Interviewer: The target is an anti-sigma factor antagonist from Thermomonosporaceae: MARVEITETCGTLTFPDEVDVSNGEAILEQAMRLLGAGTPALILDLTGCAFCDSNGLNVITRSQVRATELGVPMWVVLPSRGIVRRVSDVAGLQRRVAIAPDVTTAREALAAAAHS

The starting minibinder is: MFSEAELEELREMARDLLELMAIYAEFDPSLSPDNEEVVRAFFRRYFPVFSDDDNLSPEDAFEAAREILRRR

The two are predicted to dock like this:
């Protein structure tokens, strides 16, 4: 399970240490619930995620598809190094989702877009 | 039949998928490029990360990868 934080400006989903077949579907459901409830923006925070297989990567990509359908801006925060960063780079994830180095940067980007 | 541009796209995806598999193999030695069933399953699981394009399939990328693997 991911940790959920909801504010008036965004929903934030903080990923656990590892994401695999045991928890990926549950985390996807959490993301879908936030989007379905009308969150104005979504942040997927993988800062604390040391391992992520296809289940975790699919949470990111499927959430982006849904966010786009709803017109909801979405940001992904990746750890600075390790397998999750390496995998993201090889998969070219930055071509499909907005990636920030930390949650503060993601929130600043969302705040800037809202006031433009 | 795929155009030359589409074939090159499939080869690039295949290279990236093989590179991805190599990263995960550092943690799971059963991910071996010598086992076609394993490679095919890996491609099926990870292909959606690379592409939303309904005209390309993980099987297409896998066939491109077979060409790459045979030449090594």
């Amino acid at each position: 399970m991911a940790r959920v934080e909801i504010t008036e400006t965004c929903g934030t989903l903080t990923f656990p240490d590892e994401v695999d077949v045991s928890n990926g579907e549950a985390i996807l459901e959490q993301a879908m619930r936030l989007l379905g409830a009308g969150t104005p923006a979504l942040i997927l925070d993988l800062t604390g995620c040391a391992f992520c297989d296809s289940n975790g990567l699919n949470v990111i990509t499927r959430s982006q598809v849904r966010a786009t359908e709803l017109g909801v801006p979405m940001w992904v925060v990746l750890p600075s190094r390790g397998i999750v960063r390496r995998v993201s780079d090889v998969a070219g994830l930055q071509r499909r989702v907005a990636i920030a180095p930390d949650v503060t940067t993601a929130r600043e980007a969302l705040a800037a877009a809202a006031h433009s | 039949m795929f155009s030359e541009a589409e074939l090159e796209e499939l080869r690039e995806m295949a290279r990236d998928l093989l590179e991805l598999m190599a990263i995960y193999a550092e943690f799971d030695p059963s991910l071996s490029p010598d086992n076609e069933e394993v490679v095919r399953a890996f491609f099926r699981r990870y292909f959606p990360v690379f592409s939303d394009d309904d005209n390309l399939s993980p099987e297409d990328a896998f066939e491109a990868a077979r060409e790459i693997l045979r030449r090594r």

All structures and binding outcomes here are computed predictions, not experimental measurements.

The first trial makes I23K and P48I in the binder. I23 rests against target I83, R86 and V90, while P48 grazes target N58 and R96. What happens?

Designer: The variant is predicted to bind far more weakly, with no reliable placement on the target. A charged lysine probably suits that largely greasy patch poorly, though losing the proline may also matter.

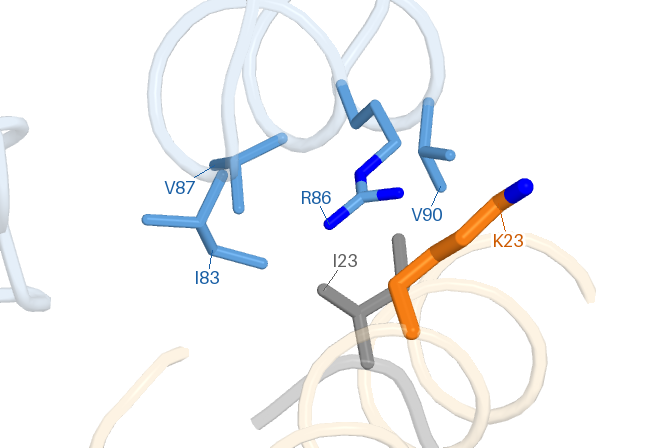
I23K beside target I83, R86, V87 and V90, with the old side chain gray, the new one orange and target residues blue. Throughout, dashed lines are the polar contacts of just the one model drawn; some don't hold up in repeat predictions, and the text doesn't count them.

Interviewer: Next come E19V, Y24A and S51D. E19 touches target V90, and S51 brushes target R96. Y24 lies against target F51, D53, I83 and V87 and hydrogen-bonds to the backbone of C52.

Designer: These are expected to reduce affinity greatly, and no convincing complex emerges. Alanine lacks both tyrosine's ring and its hydroxyl, a plausible cause.

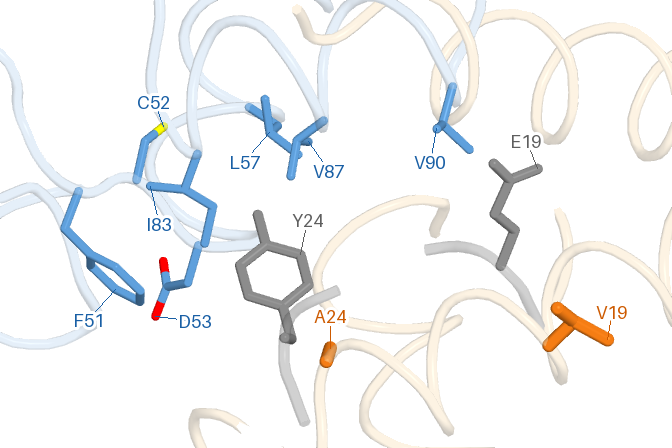
Y24A and E19V, overlaid on the earlier pose, near target F51, C52, I83 and V90.

Interviewer: What about L7R, D34E and Y46F? Only Y46 has steady contacts, meeting target D53, S54 and L57 and hydrogen-bonding to the S54 backbone.

Designer: That is a far poorer predicted binder, with an uncertain position. Phenylalanine cannot make that hydrogen bond, but the mutations outside the interface could equally be responsible.

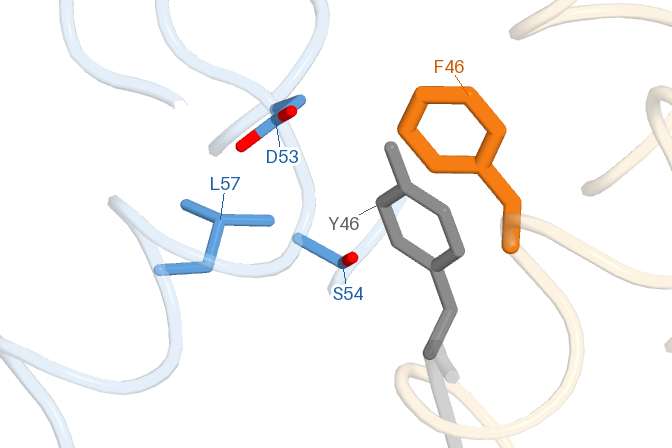
Y46F with target D53, S54 and L57.

Interviewer: And F50Y with D52E? F50 sits against target A91, and D52 skims target V65.

Designer: The pair is predicted to bind more weakly. Y50 keeps the target A91 contact and hydrogen-bonds to the target's V90 backbone and, through its own backbone, to R96. E52 grazes target V65 and R96. Perhaps burying a hydroxyl costs more than these bonds repay.

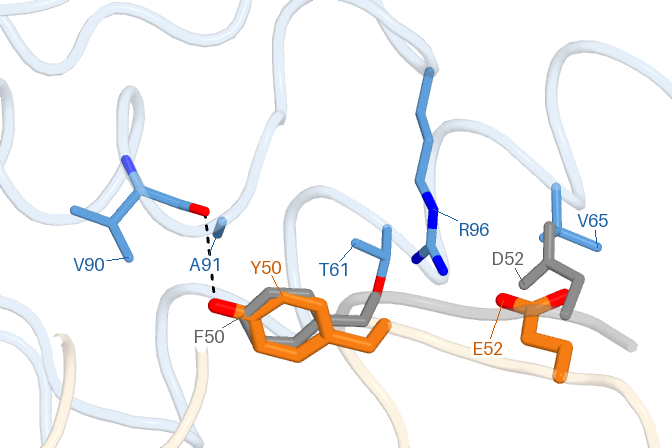
F50Y and D52E among target V65, V90, A91 and R96.

Interviewer: Then Y24I, R45Q and D52N replace the tyrosine beside target F51, an arginine brushing target S54 and N58, and the aspartate near target V65.

Designer: Expected affinity drops sharply, leaving no dependable binding mode. Isoleucine is hydrophobic, but probably cannot reproduce the reach and hydrogen bond of tyrosine.

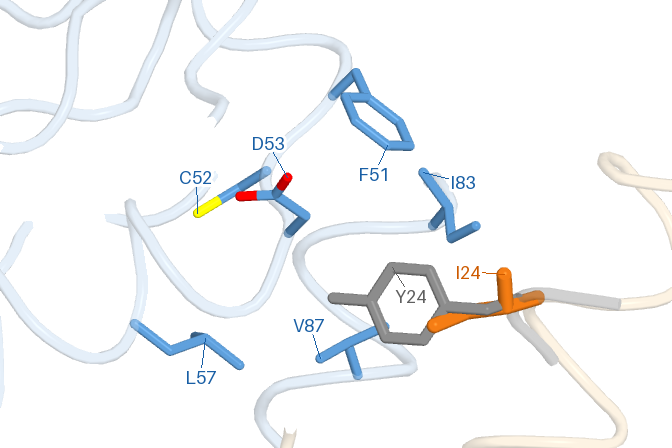
Y24I with target F51, C52, D53, I83 and V87.

Interviewer: How do F50N and S51Q fare, where the old residues meet target A91 and, faintly, R96?

Designer: Predicted binding is much weaker, and the model cannot settle on a placement. A small polar asparagine likely leaves the hydrophobic surface around target A91 poorly covered.

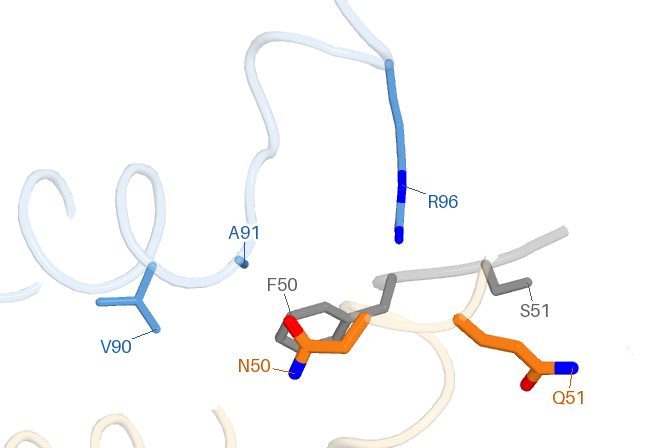
F50N and S51Q near target V90, A91 and R96.

Interviewer: Now Y24S, E26V and F50R. Besides the rings facing target F51 and A91, this changes E26, which forms a salt bridge with target R86.

Designer: It makes a much poorer predicted binder, with no trustworthy pose. Both rings and the salt bridge go together, so any of those losses could contribute.

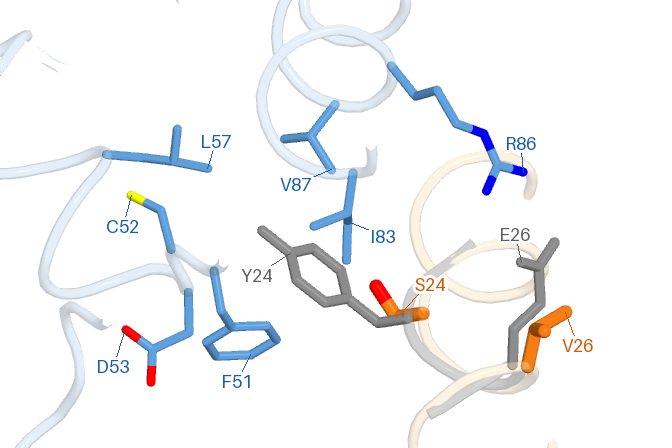
Y24S and E26V, overlaid on the earlier pose, near target F51, C52, I83 and R86.

Interviewer: Suppose Y24S comes with F27Y and S51D instead? F27, like Y24, contacts target I83, and S51 lies at the fringe by target R96.

Designer: This is also expected to reduce affinity severely, and the complex is unresolved. I suspect serine is too small to fill the space Y24 occupies.

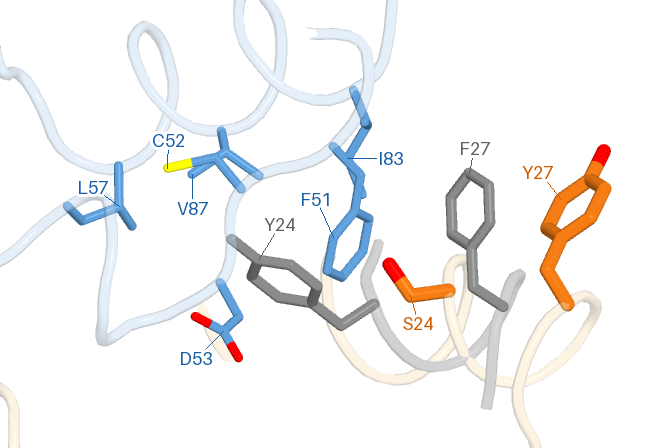
Y24S and F27Y, overlaid on the earlier pose, near target F51, I83 and V87.

Interviewer: E26D and F27M alter the partners of target R86 and I83. What follows?

Designer: The variant is predicted to bind far more weakly, so the start remains the best design so far. Yet D26 keeps the salt bridge, M27 touches target F51 and I83, and binder F50 gains target V90. The contacts don't explain the loss.

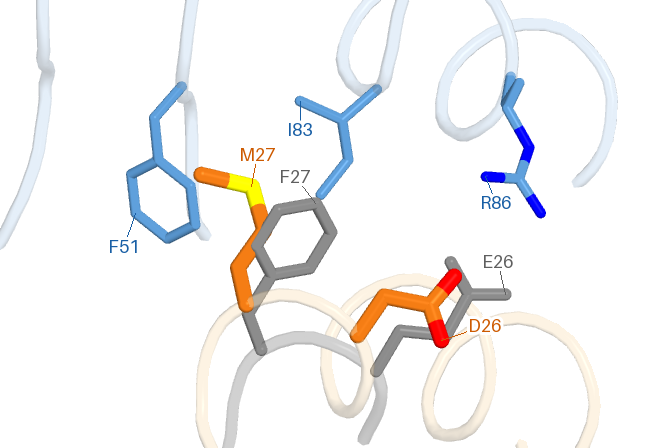
F27M and E26D with target F51, I83 and R86.

Interviewer: What about L20M and N55R? L20 lies against target V87 and V90, while N55, in a loop, has no lasting contact.

Designer: This design is predicted to bind more tightly, and both mutations carry forward. M20 keeps those contacts and reaches target A91, while binder I23 gains target V87. Flexible methionine may fit this hydrophobic surface better. R55 makes no steady contact, but I can't exclude a contribution.

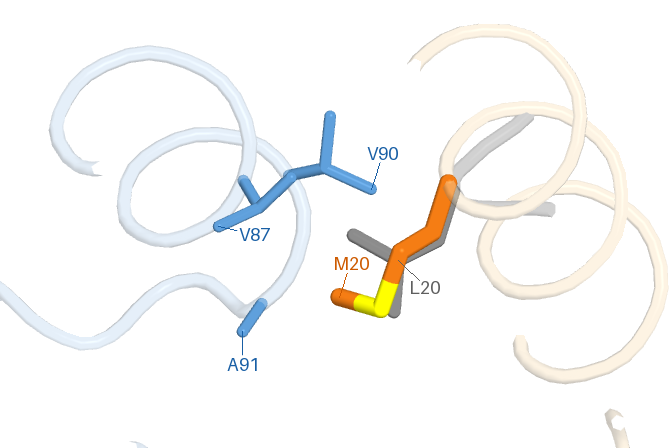
L20M against target V87, V90 and A91.

Interviewer: On that design come Y24F, F27I and F50Q. Y24 bonds to the target's C52 backbone, F27 meets target I83, and F50 covers target V90 and A91.

Designer: Predicted affinity falls far below the best design so far, with no credible pose. Losing the Y24 hydroxyl or making position 50 polar could each explain it.

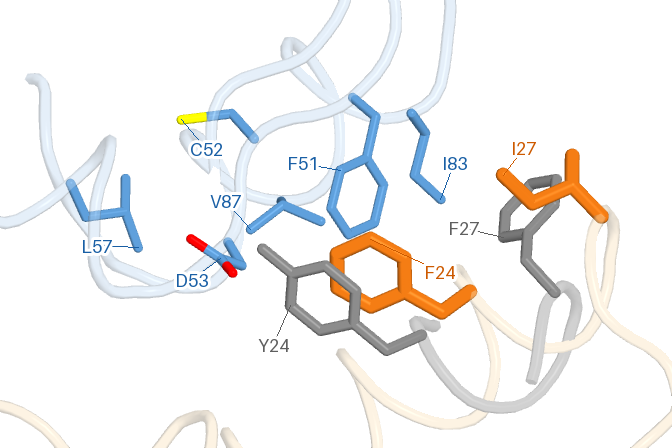
Y24F and F27I near target F51, C52, I83 and V87.

Interviewer: And D16I, E19R and Y24M? E19 contacts target V90, D16 just brushes it, and Y24 occupies its site by target F51 and C52.

Designer: They yield a far poorer predicted binder that cannot be placed reliably. Methionine probably cannot stand in for a flat, hydrogen-bonding ring, and removing acidic side chains may add to the cost.

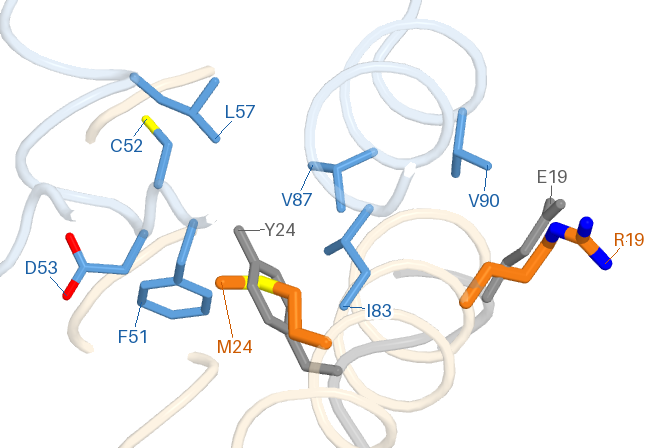
Y24M and E19R near target F51, C52, V87 and V90.

Interviewer: Next are R45S, Y46F and F47L. R45 skims target S54 and N58, Y46 bonds to the target's S54 backbone, and F47 has no regular target partner.

Designer: The set is expected to reduce affinity. F46 still meets target D53, S54 and L57 but lacks the hydrogen bond, while contacts at the other positions are unchanged. That bond may matter, or L47 may alter the binder's own packing.

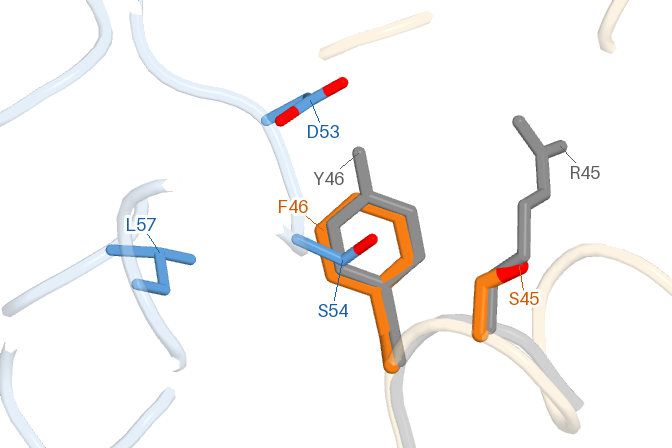
Y46F and R45S with target D53, S54 and L57.

Interviewer: What if Y46F, by target S54, accompanies F50L and L56I? F50 touches target V90 and A91, and L56 has no steady contact.

Designer: Predicted binding is about unchanged. F46 keeps the ring contacts, L50 retains target A91, and the backbone of binder P48 gains a hydrogen bond to target R96. So the Y46 hydroxyl seems dispensable in this setting. These mutations aren't kept.

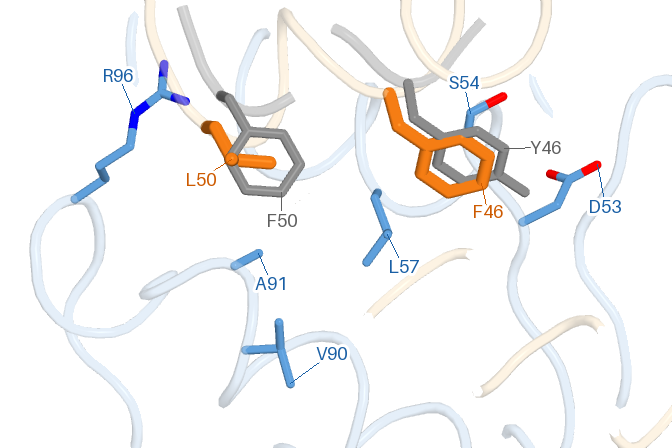
Y46F and F50L near target S54, L57, A91 and R96.

Interviewer: How about E19N and P48H? E19 leans on target V90, and P48 only grazes target N58.

Designer: The result is a poorer predicted binder. H48 contacts target N58 and makes a backbone hydrogen bond to target R96. Binder I23 gains target V90, but N19 scarcely reaches it. That thinner contact, or losing proline's rigidity, may outweigh the gains.

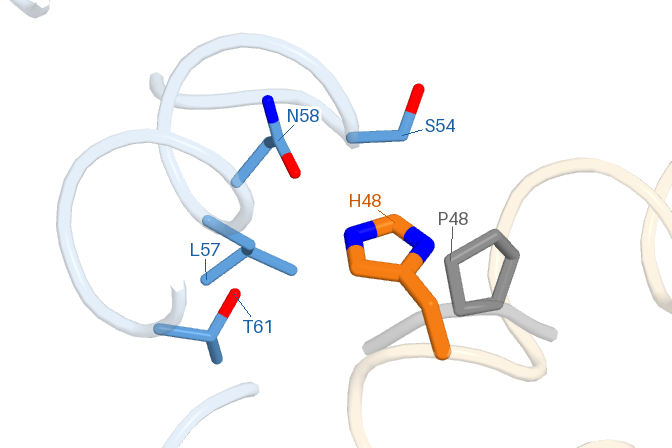
P48H with target S54, L57, N58 and T61.

Interviewer: Then M1S, D16T and F27Y. M1 has no stable contact, D16 brushes target V90, and F27 rests on target I83.

Designer: Together they are expected to enhance affinity, and all carry forward. Y27 stays on target I83, T16 lightly touches target V90 and A91, and S1 remains uninvolved. Binder I23 trades target I83 for V90, while binder V49 gains target S54 and N58 but loses a backbone bond to R96. Removing a charge beside the hydrophobic patch may help, though no mutation is isolated.

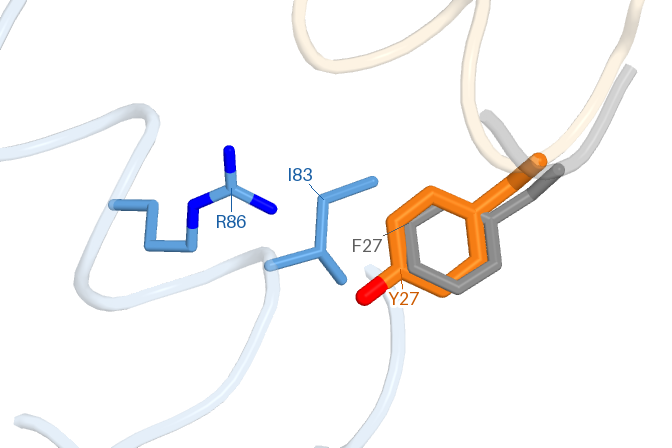
F27Y beside target I83 and R86.

Interviewer: What do R45D and F50V do? R45 now skims target S54, and F50 contacts target T61, A91 and R96, with a backbone hydrogen bond to R96.

Designer: Expected affinity stays roughly level, and neither is kept. V50 retains only target A91, while the D45 backbone bonds to target N58. Binder T16 and M20 replace E19 against target V90, and I23 regains target I83, but V49 loses target S54 and N58. The gains and losses may cancel.

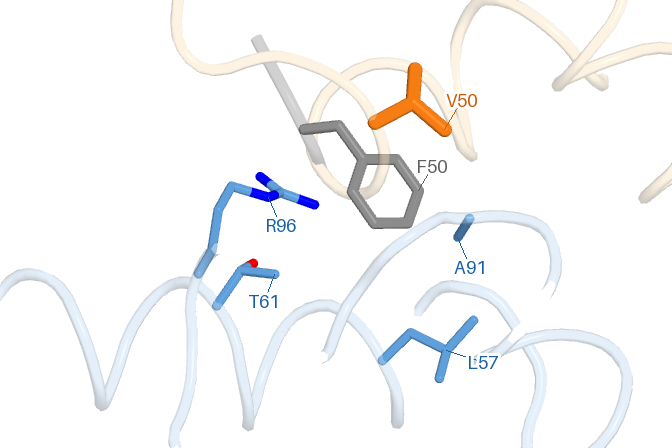
F50V among target L57, T61, A91 and R96.

Interviewer: Which design is best overall?

Designer: The one carrying M1S, D16T, L20M, F27Y and N55R, predicted to bind far more tightly than the start, with a confidently modelled interface: SFSEAELEELREMARTLLEMMAIYAEYDPSLSPDNEEVVRAFFRRYFPVFSDDDRLSPEDAFEAAREILRRR

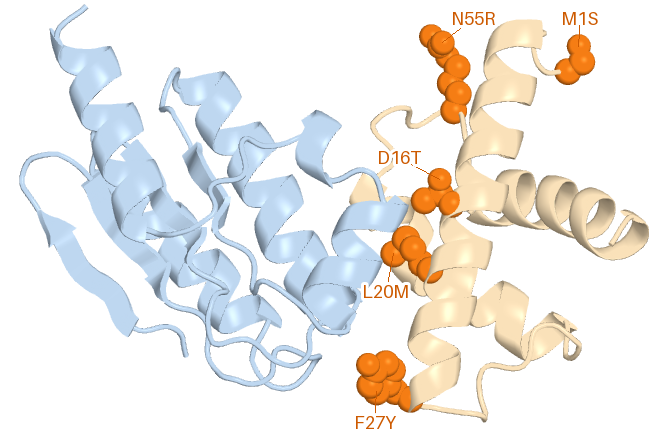
The final complex, with the target pale blue, the binder pale orange and side chains that differ from the start as orange spheres.

Interviewer: So what does this target want from a binder?

Designer: The predictions favor hydrophobic cover over target I83, V87, V90 and A91, supplied by binder M20, I23 and an aromatic ring at 27. They favor tyrosine at 24, lying against target F51 and bonding to the C52 backbone. Every variant replacing it is a far poorer predicted binder, although none changes it alone.

On the binder's second helix, they favor a ring at 46 and V49 against target L57, and a nonpolar residue at 50 against target A91, whether phenylalanine, leucine or valine. In the final model, binder E26 and D52 form salt bridges with target R86 and R96, respectively. Allowing for the grouped mutations, the predictions argue against a charge at 23, polar side chains at 50, and assuming that extra hydrogen bonds bring tighter binding.